# Editing a minibinder against antibiotic biosynthesis monooxygenase

The target is antibiotic biosynthesis monooxygenase from Stackebrandtia albiflava.

Target sequence: MSVVTITRFHSDAASEELVARHTALVEATRAVNPGLASTWLGRASDDAWVGVWRWEDAAALDAARRNPPAEAPAVFGLATTTPTVEEVTITDLR

Starting binder: MEESEEEREFKRLIAFIIWVLNGILVSLGAKNLPKVSFGGDGAAPDEEEFQIAWKIYKYLFGNEKRRRRLRRNRKRIIRILKRIVEFLQSLLNQ

Modelled complex:
């Protein structure tokens, strides 16, 4: 079953800098983990951000967690609040 | 020969430090950084390690004034940190 990670944080960095670092993180993750299917990065409000990453299954997510790329802390270093992460198992996808 | 618990903990600390430094290097535009595993079976940073790393990144990158200072000194910081990472990596391979 697909798994989605939802990451929420705040930042005062310029949107283009967050997007660039998030893009680099996505590229680095996909390079070693083909199970990363899709990603988005969005803004919930002026400084509140949400990252949504869909994984083909829990094993793909676990593999990525075992060897986190250095690009991960590069994104979260721009956060002004402690990021929160939710895992959601997808039971119905239309 | 079996590693002691102290040896595993030391190597995990060194790997964590390298991982933190690699994140700073990536944030400054450095490429070709060594991969590092967080000890036994490549476990992800634990909650305490994550909090420490996040506090370091928040201090360094958490506002635009500090980000500008780091960019202004980018080349020197990259040179110094790469030498430190190389030294720390050699400790893992002894």
């Amino acid at each position: 079953m697909s798994v989605v990670t939802i990451t929420r944080f705040h930042s005062d960095a310029a949107s283009e800098e967050l997007v660039a670092r998030h893009t680099a993180l996505v590229e680095a993750t996909r390079a070693v983990n083909p199970g990363l299917a899709s990603t988005w990065l969005g803004r919930a409000s002026d400084d509140a951000w949400v990252g949504v990453w869909r994984w083909e299954d829990a094993a793909a997510l676990d593999a990525a967690r075992r060897n986190p790329p250095a690009e991960a802390p590069a994104v979260f270093g721009l956060a002004t609040t402690t990021p929160t992460v939710e895992e959601v198992t997808i039971t119905d996808l239309r | 020969m079996e590693e002691s618990e102290e040896e595993r903990e030391f190597k995990r600390l060194i790997a964590f430090i390298i991982w933190v430094l690699n994140g700073i290097l990536v944030s400054l535009g450095a490429k070709n950084l060594p991969k590092v595993s967080f000890g036994g079976d490549g476990a992800a940073p634990d909650e305490e390690e994550f909090q420490i790393a996040w506090k370091i990144y928040k201090y360094l990158f958490g506002n635009e004034k500090r980000r500008r200072r780091l960019r202004r000194n980018r080349k020197r910081i990259i040179r110094i940190l790469k030498r430190i990472v190389e030294f720390l990596q050699s400790l893992l391979n002894q």

All structures and binding effects here are computed predictions, not measurements.

## p.Tyr57Gln, p.Lys58Gln, p.Arg71Tyr

Problem. On binder helix 2, Tyr57 touches target Pro73 and Gly77, and Lys58 hydrogen-bonds to target Thr80. On helix 3, Arg71 salt-bridges target Glu17. Keep or toss these edits?

Solution. Keep; predicted binding improves, making this mutant the parent for further edits. Gln57 meets target Pro73 and Ala74, Gln58 bonds to target Ala79's backbone, and Tyr71 hydrogen-bonds to target Glu17 and Arg21. Added packing by binder Trp19 and Phe50 may contribute.

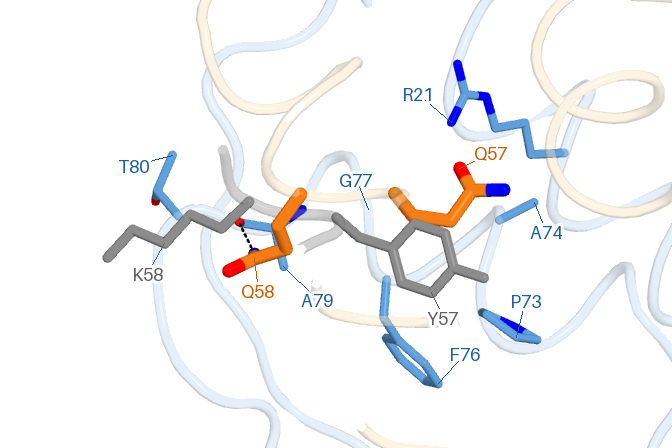
Edits p.Tyr57Gln and p.Lys58Gln (old side chains gray, new orange) near target Pro73 and Ala79 (blue). These views use one predicted model apiece and draw its polar contacts as dashes; the text follows the consensus of the predictions, so the two can differ.

## p.Ser27Asp, p.Ala44Gln

Problem. Ser27, on binder helix 1, hydrogen-bonds to target Arg21; loop residue Ala44 touches target Arg66. What happens to binding?

Solution. It is predicted to fall sharply. No reliable complex emerges to show why, although aspartate might seem suited to arginine.

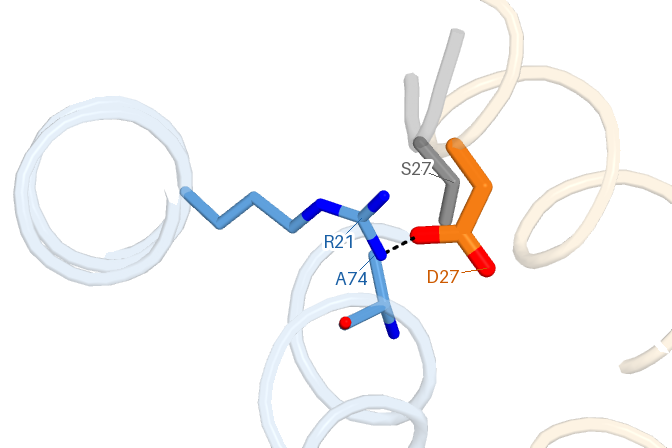
Edit p.Ser27Asp near target Arg21 and Ala74.

## p.Ala53Gly, p.Gln57Glu

Problem. Both helix 2 residues rest against target Pro73. Does this mutant lose affinity?

Solution. No, predicted affinity is roughly preserved, and the parent stays. Glu57 salt-bridges target Arg21, but Gly53 offers little packing and binder Arg67 loses target Asp12, so the changes may cancel.

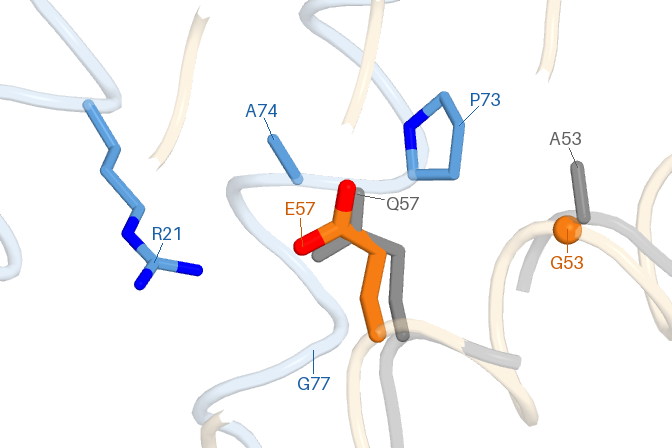
Edits p.Ala53Gly and p.Gln57Glu near target Arg21 and Pro73.

## p.Asn22Asp, p.Ser27Arg, p.Phe61Ile

Problem. Ser27 bonds to target Arg21, which Phe61 (helix 2) grazes; Asn22 (helix 1) brushes target Ala70. Do these edits leave affinity intact?

Solution. No, predicted affinity drops steeply, with no dependable placement. Arg27 may repel target Arg21.

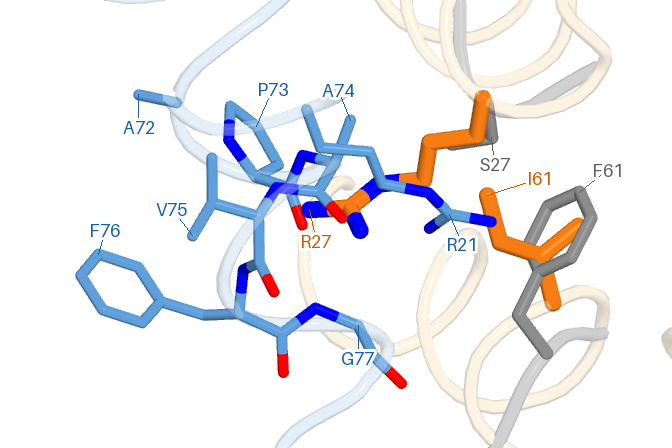
Edits p.Ser27Arg and p.Phe61Ile, overlaid on the parent's pose, near target Arg21.

## p.Gly23Ser, p.Gln57Asn

Problem. Gly23 (helix 1) skims target Ala70 and Ala74; Gln57 touches target Pro73 and Ala74. Is this mutant a stronger binder than the parent?

Solution. Yes, it is predicted stronger and becomes the parent. Ser23 settles against target Ala70 and Pro73, perhaps filling a small gap, while Asn57 retains only target Pro73.

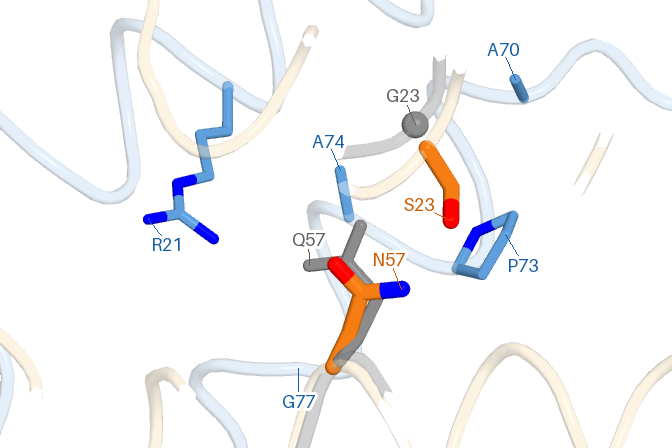
Edits p.Gly23Ser and p.Gln57Asn near target Ala70 and Pro73.

## p.Ser23Tyr, p.Ser27Val, p.Lys55Asn

Problem. Ser23 touches target Ala70 and Pro73, Ser27 bonds to target Arg21, and Lys55 (helix 2) grazes target Thr82. Should this mutant bind worse than the parent?

Solution. Yes, it is predicted far worse, without a trustworthy complex. Tyrosine may be too bulky, and valine lacks serine's hydroxyl.

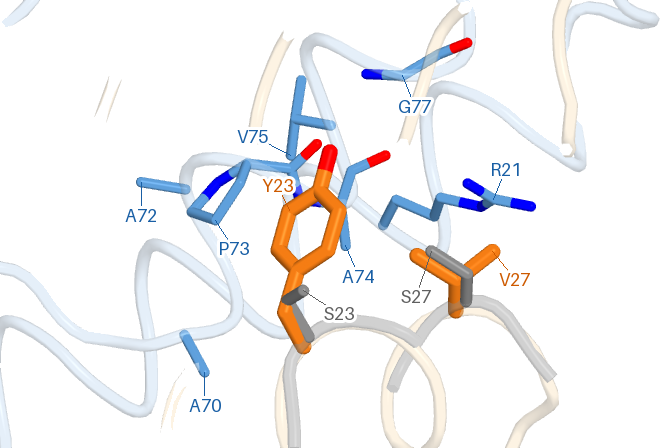
Edits p.Ser23Tyr and p.Ser27Val, overlaid on the parent's pose, near target Arg21 and Ala70.

## p.Trp19Met, p.Asn57Tyr

Problem. Trp19 (helix 1) covers target Pro68, Pro69, Ala70 and Pro73, hydrogen-bonding to Pro68's backbone. Asn57 touches target Pro73. Keep or toss?

Solution. Toss; predicted binding worsens greatly, and the binder's placement is uncertain. The starting design accommodates Tyr57, so losing tryptophan's broad ring and hydrogen-bond donor is the likelier cause.

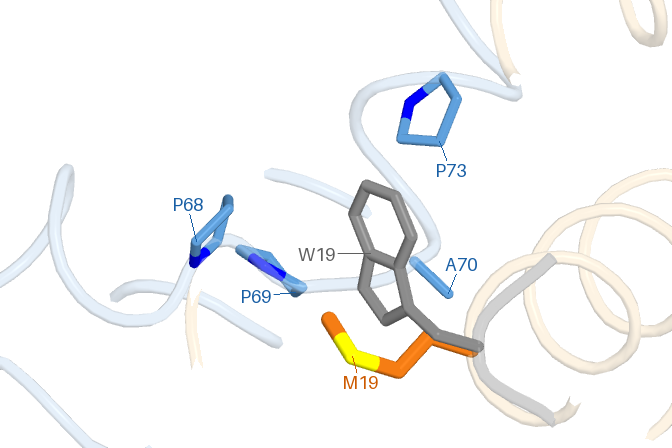
Edit p.Trp19Met, overlaid on the parent's pose, near target Pro68 and Pro73.

## p.Ser27Tyr, p.Trp54Asn

Problem. Ser27 bonds to target Arg21; Trp54 (helix 2) lies against target Phe76, Thr82 and Pro83. What happens to binding?

Solution. It is expected to fall sharply. Tyr27 hydrogen-bonds to target Glu17 but loses the side-chain bond to Arg21; Asn54 touches only target Phe76. Binder Val26 and Phe50 lose packing, suggesting a disturbed fit.

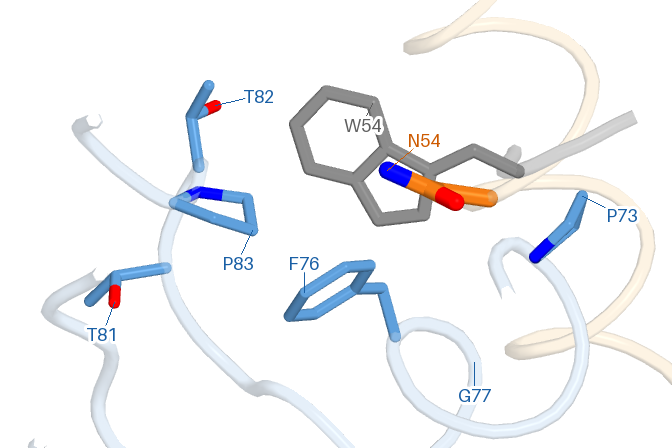
Edit p.Trp54Asn near target Phe76, Thr82 and Pro83.

## p.Lys35Arg, p.Trp54Ala

Problem. Binder loop residue Lys35 has no lasting target contact; Trp54 covers target Phe76, Thr82 and Pro83. Does this mutant lose affinity?

Solution. No, it gains predicted affinity and becomes the parent. Arg35 hydrogen-bonds to target Ala28 and Asn67 and lies against Val32 and Pro69, while Ala54 hardly reaches the target. Arginine's guanidinium suits backbone carbonyls and may outweigh the lost packing, though neither edit is tested alone.

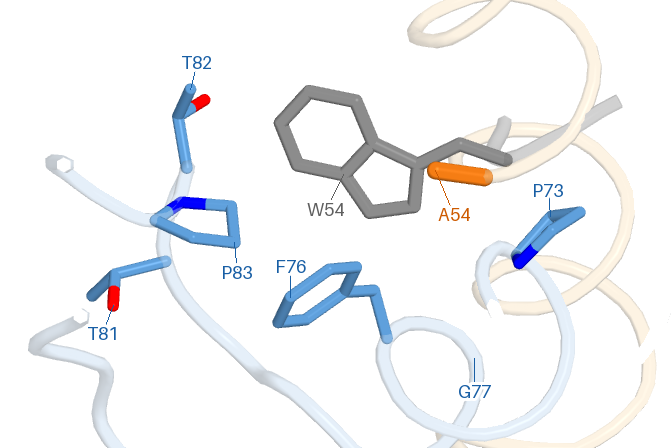
Edit p.Trp54Ala near target Phe76 and Pro83.

## p.Trp19Ile, p.Gly40Glu, p.Ala53Met

Problem. Trp19 spans target Pro68 to Ala70 and, like Ala53, touches target Pro73. Binder loop residue Gly40 has no stable contact. Does affinity stay intact?

Solution. No, predicted affinity plunges. Ile19 only grazes target Pro68 and Ala70, Met53 retains target Pro73, and Glu40 stays free. Losing the ring probably hurts, and methionine's bulk may too.

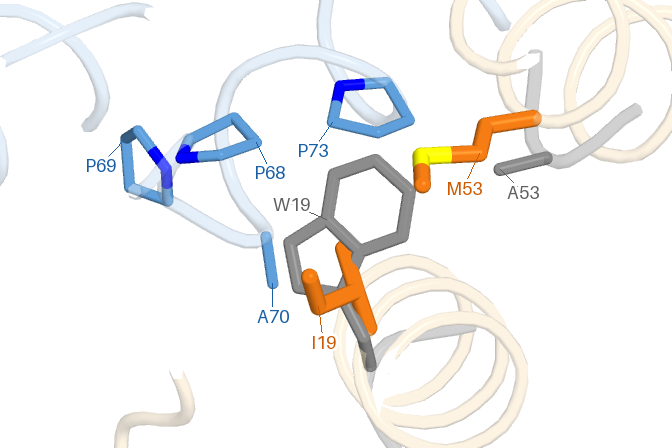
Edits p.Trp19Ile and p.Ala53Met near target Pro68 and Pro73.

## p.Ser27Thr, p.Gln58Arg

Problem. Ser27 bonds to target Arg21, and Gln58 to the backbone of target Phe76 and Ala79. Is this mutant stronger than the parent?

Solution. No, it is predicted weaker. Thr27 touches target Arg21, and Arg58 target Gly77 and Thr80, but neither hydrogen-bonds. Threonine's extra methyl may misalign its hydroxyl.

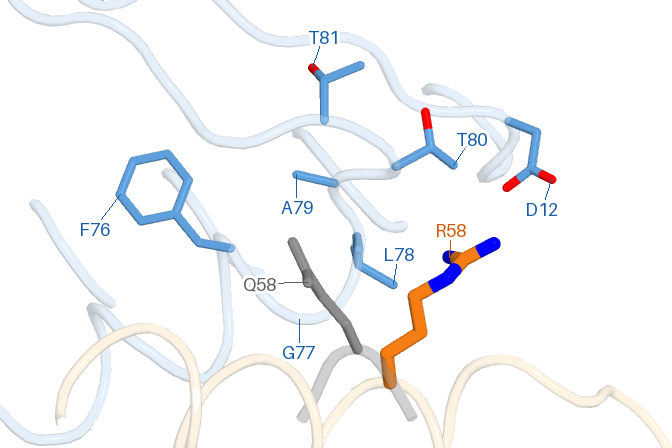
Edit p.Gln58Arg near target Gly77 and Thr80.

## p.Leu13Ile, p.Gly40Glu, p.Gln58Arg

Problem. Binder Leu13 (helix 1) and Gly40 lack stable contacts; Gln58 bonds to target Phe76 and Ala79. Should this mutant bind worse?

Solution. No, predicted binding is about the same, and the parent stays. Ile13 and Glu40 remain unengaged, while Arg58 leans on target Ala79, suggesting glutamine's bonds are dispensable.

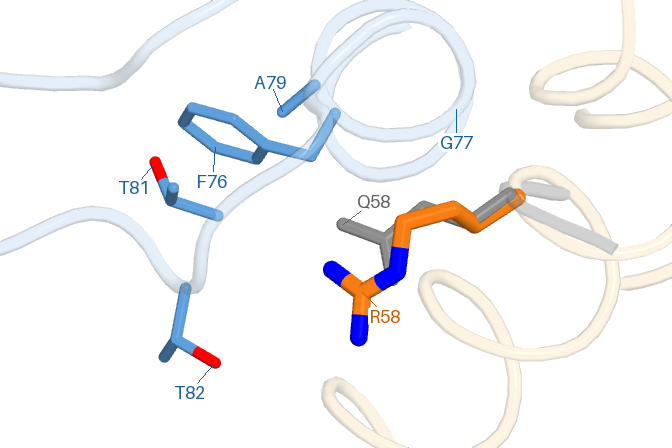
Edit p.Gln58Arg near target Phe76 and Ala79.

## p.Gly42Glu, p.Ala53Met, p.Gln58Arg

Problem. Binder loop residue Gly42 has no persistent contact, Ala53 touches target Pro73, and Gln58 bonds to target Phe76 and Ala79. Keep or toss?

Solution. Toss; predicted binding worsens greatly. Met53 retains target Pro73 and Arg58 meets target Ala79, but binder Trp19 and Phe50 lose some packing. Both Met53 mutants fare badly, suggesting crowding, though Glu42 could also matter.

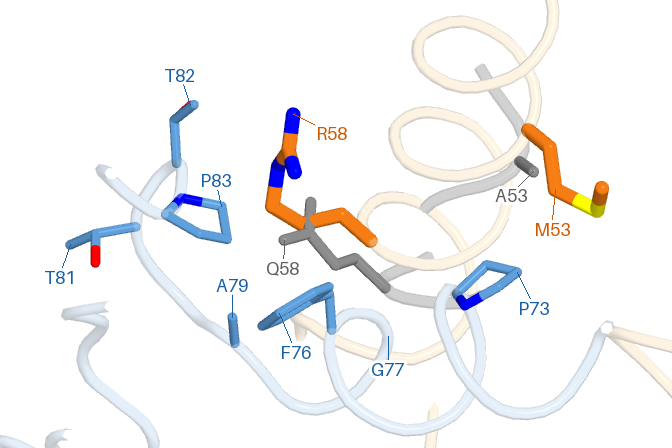
Edits p.Ala53Met and p.Gln58Arg near target Pro73 and Ala79.

## p.Arg35Glu, p.Phe61Tyr

Problem. Arg35 bonds to target Ala28 and Asn67; Phe61 brushes target Arg21, Gly77 and Leu78. What happens to binding?

Solution. It is predicted to go down. Tyr61 remains peripheral, while Glu35 disengages, probably because a carboxylate cannot donate hydrogen bonds to backbone carbonyls.

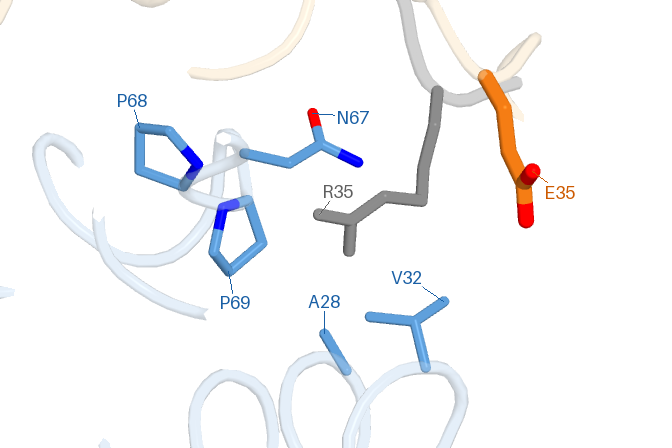
Edit p.Arg35Glu near target Ala28, Val32 and Asn67.

## p.Ala54Glu, p.Phe61Met

Problem. Ala54 skims target Pro73, Phe76 and Gly77; Phe61 grazes target Arg21, Gly77 and Leu78. Does this mutant lose affinity?

Solution. Yes, much predicted affinity is lost. Glu54 presses against target Pro73 and Phe76, plausibly too nonpolar a patch for its charge. Met61 stays marginal, and binder Ser27 loses its side-chain bond to target Arg21.

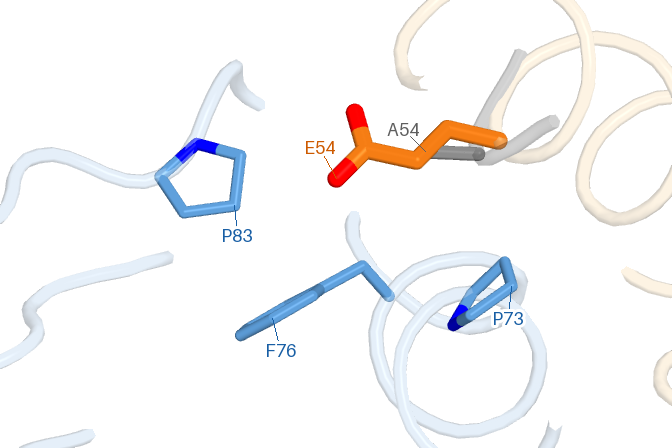
Edit p.Ala54Glu near target Pro73 and Phe76.

## p.Pro45Leu, p.Gln58Arg

Problem. Binder loop residue Pro45 touches target Pro68; Gln58 bonds to target Phe76 and Ala79. Do these edits leave affinity unchanged?

Solution. No, predicted affinity increases, and both edits are kept. Leu45 retains target Pro68 and gains a backbone hydrogen bond with target Arg66, perhaps through the amide hydrogen proline lacks. Arg58 now bonds to target Thr81 and Thr82, but its mixed history suggests any benefit depends on context.

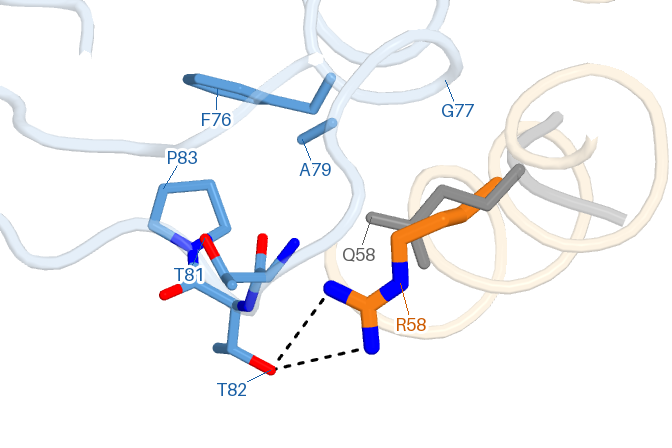
Edit p.Gln58Arg near target Ala79, Thr81 and Thr82.

## What this target wants

This last mutant is the best overall, predicted to bind far better than the start. It carries p.Gly23Ser, p.Lys35Arg, p.Pro45Leu, p.Trp54Ala, p.Tyr57Asn, p.Lys58Arg and p.Arg71Tyr.

Final binder: MEESEEEREFKRLIAFIIWVLNSILVSLGAKNLPRVSFGGDGAALDEEEFQIAAKINRYLFGNEKRRRRLYRNRKRIIRILKRIVEFLQSLLNQ

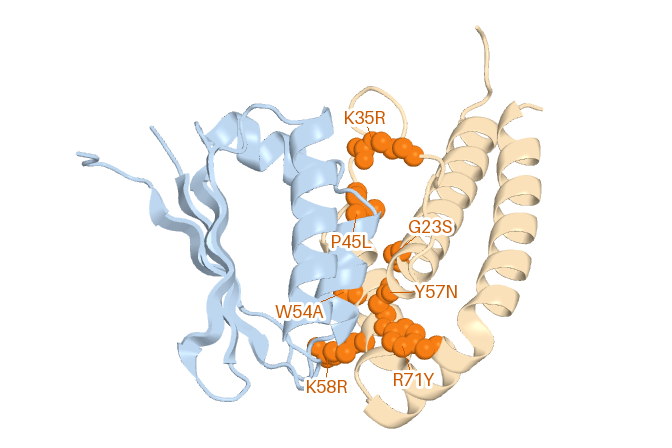
The final complex, with the target pale blue, the binder pale orange and changed side chains as orange spheres.

The predictions favor covering the target's proline-rich stretch, Pro68 to Pro73, with the binder's aromatic Trp19 and Phe50, flanked by small Ser23 and Ala53 and compact, polar Asn57. Around this core they favor polar links: Ser27 to target Arg21, Tyr71 to target Glu17 and Arg21, Arg35 to target Asn67's backbone, and Leu45's backbone to target Arg66. Binder Arg67 pairs with target Asp12 and Glu17, while position 58 accommodates glutamine or arginine.

Although edits are only tested in combination, the predictions argue against replacing binder Trp19 or Ser27, adding bulk at binder positions 23 or 53, and placing acidic side chains at 35 or 54.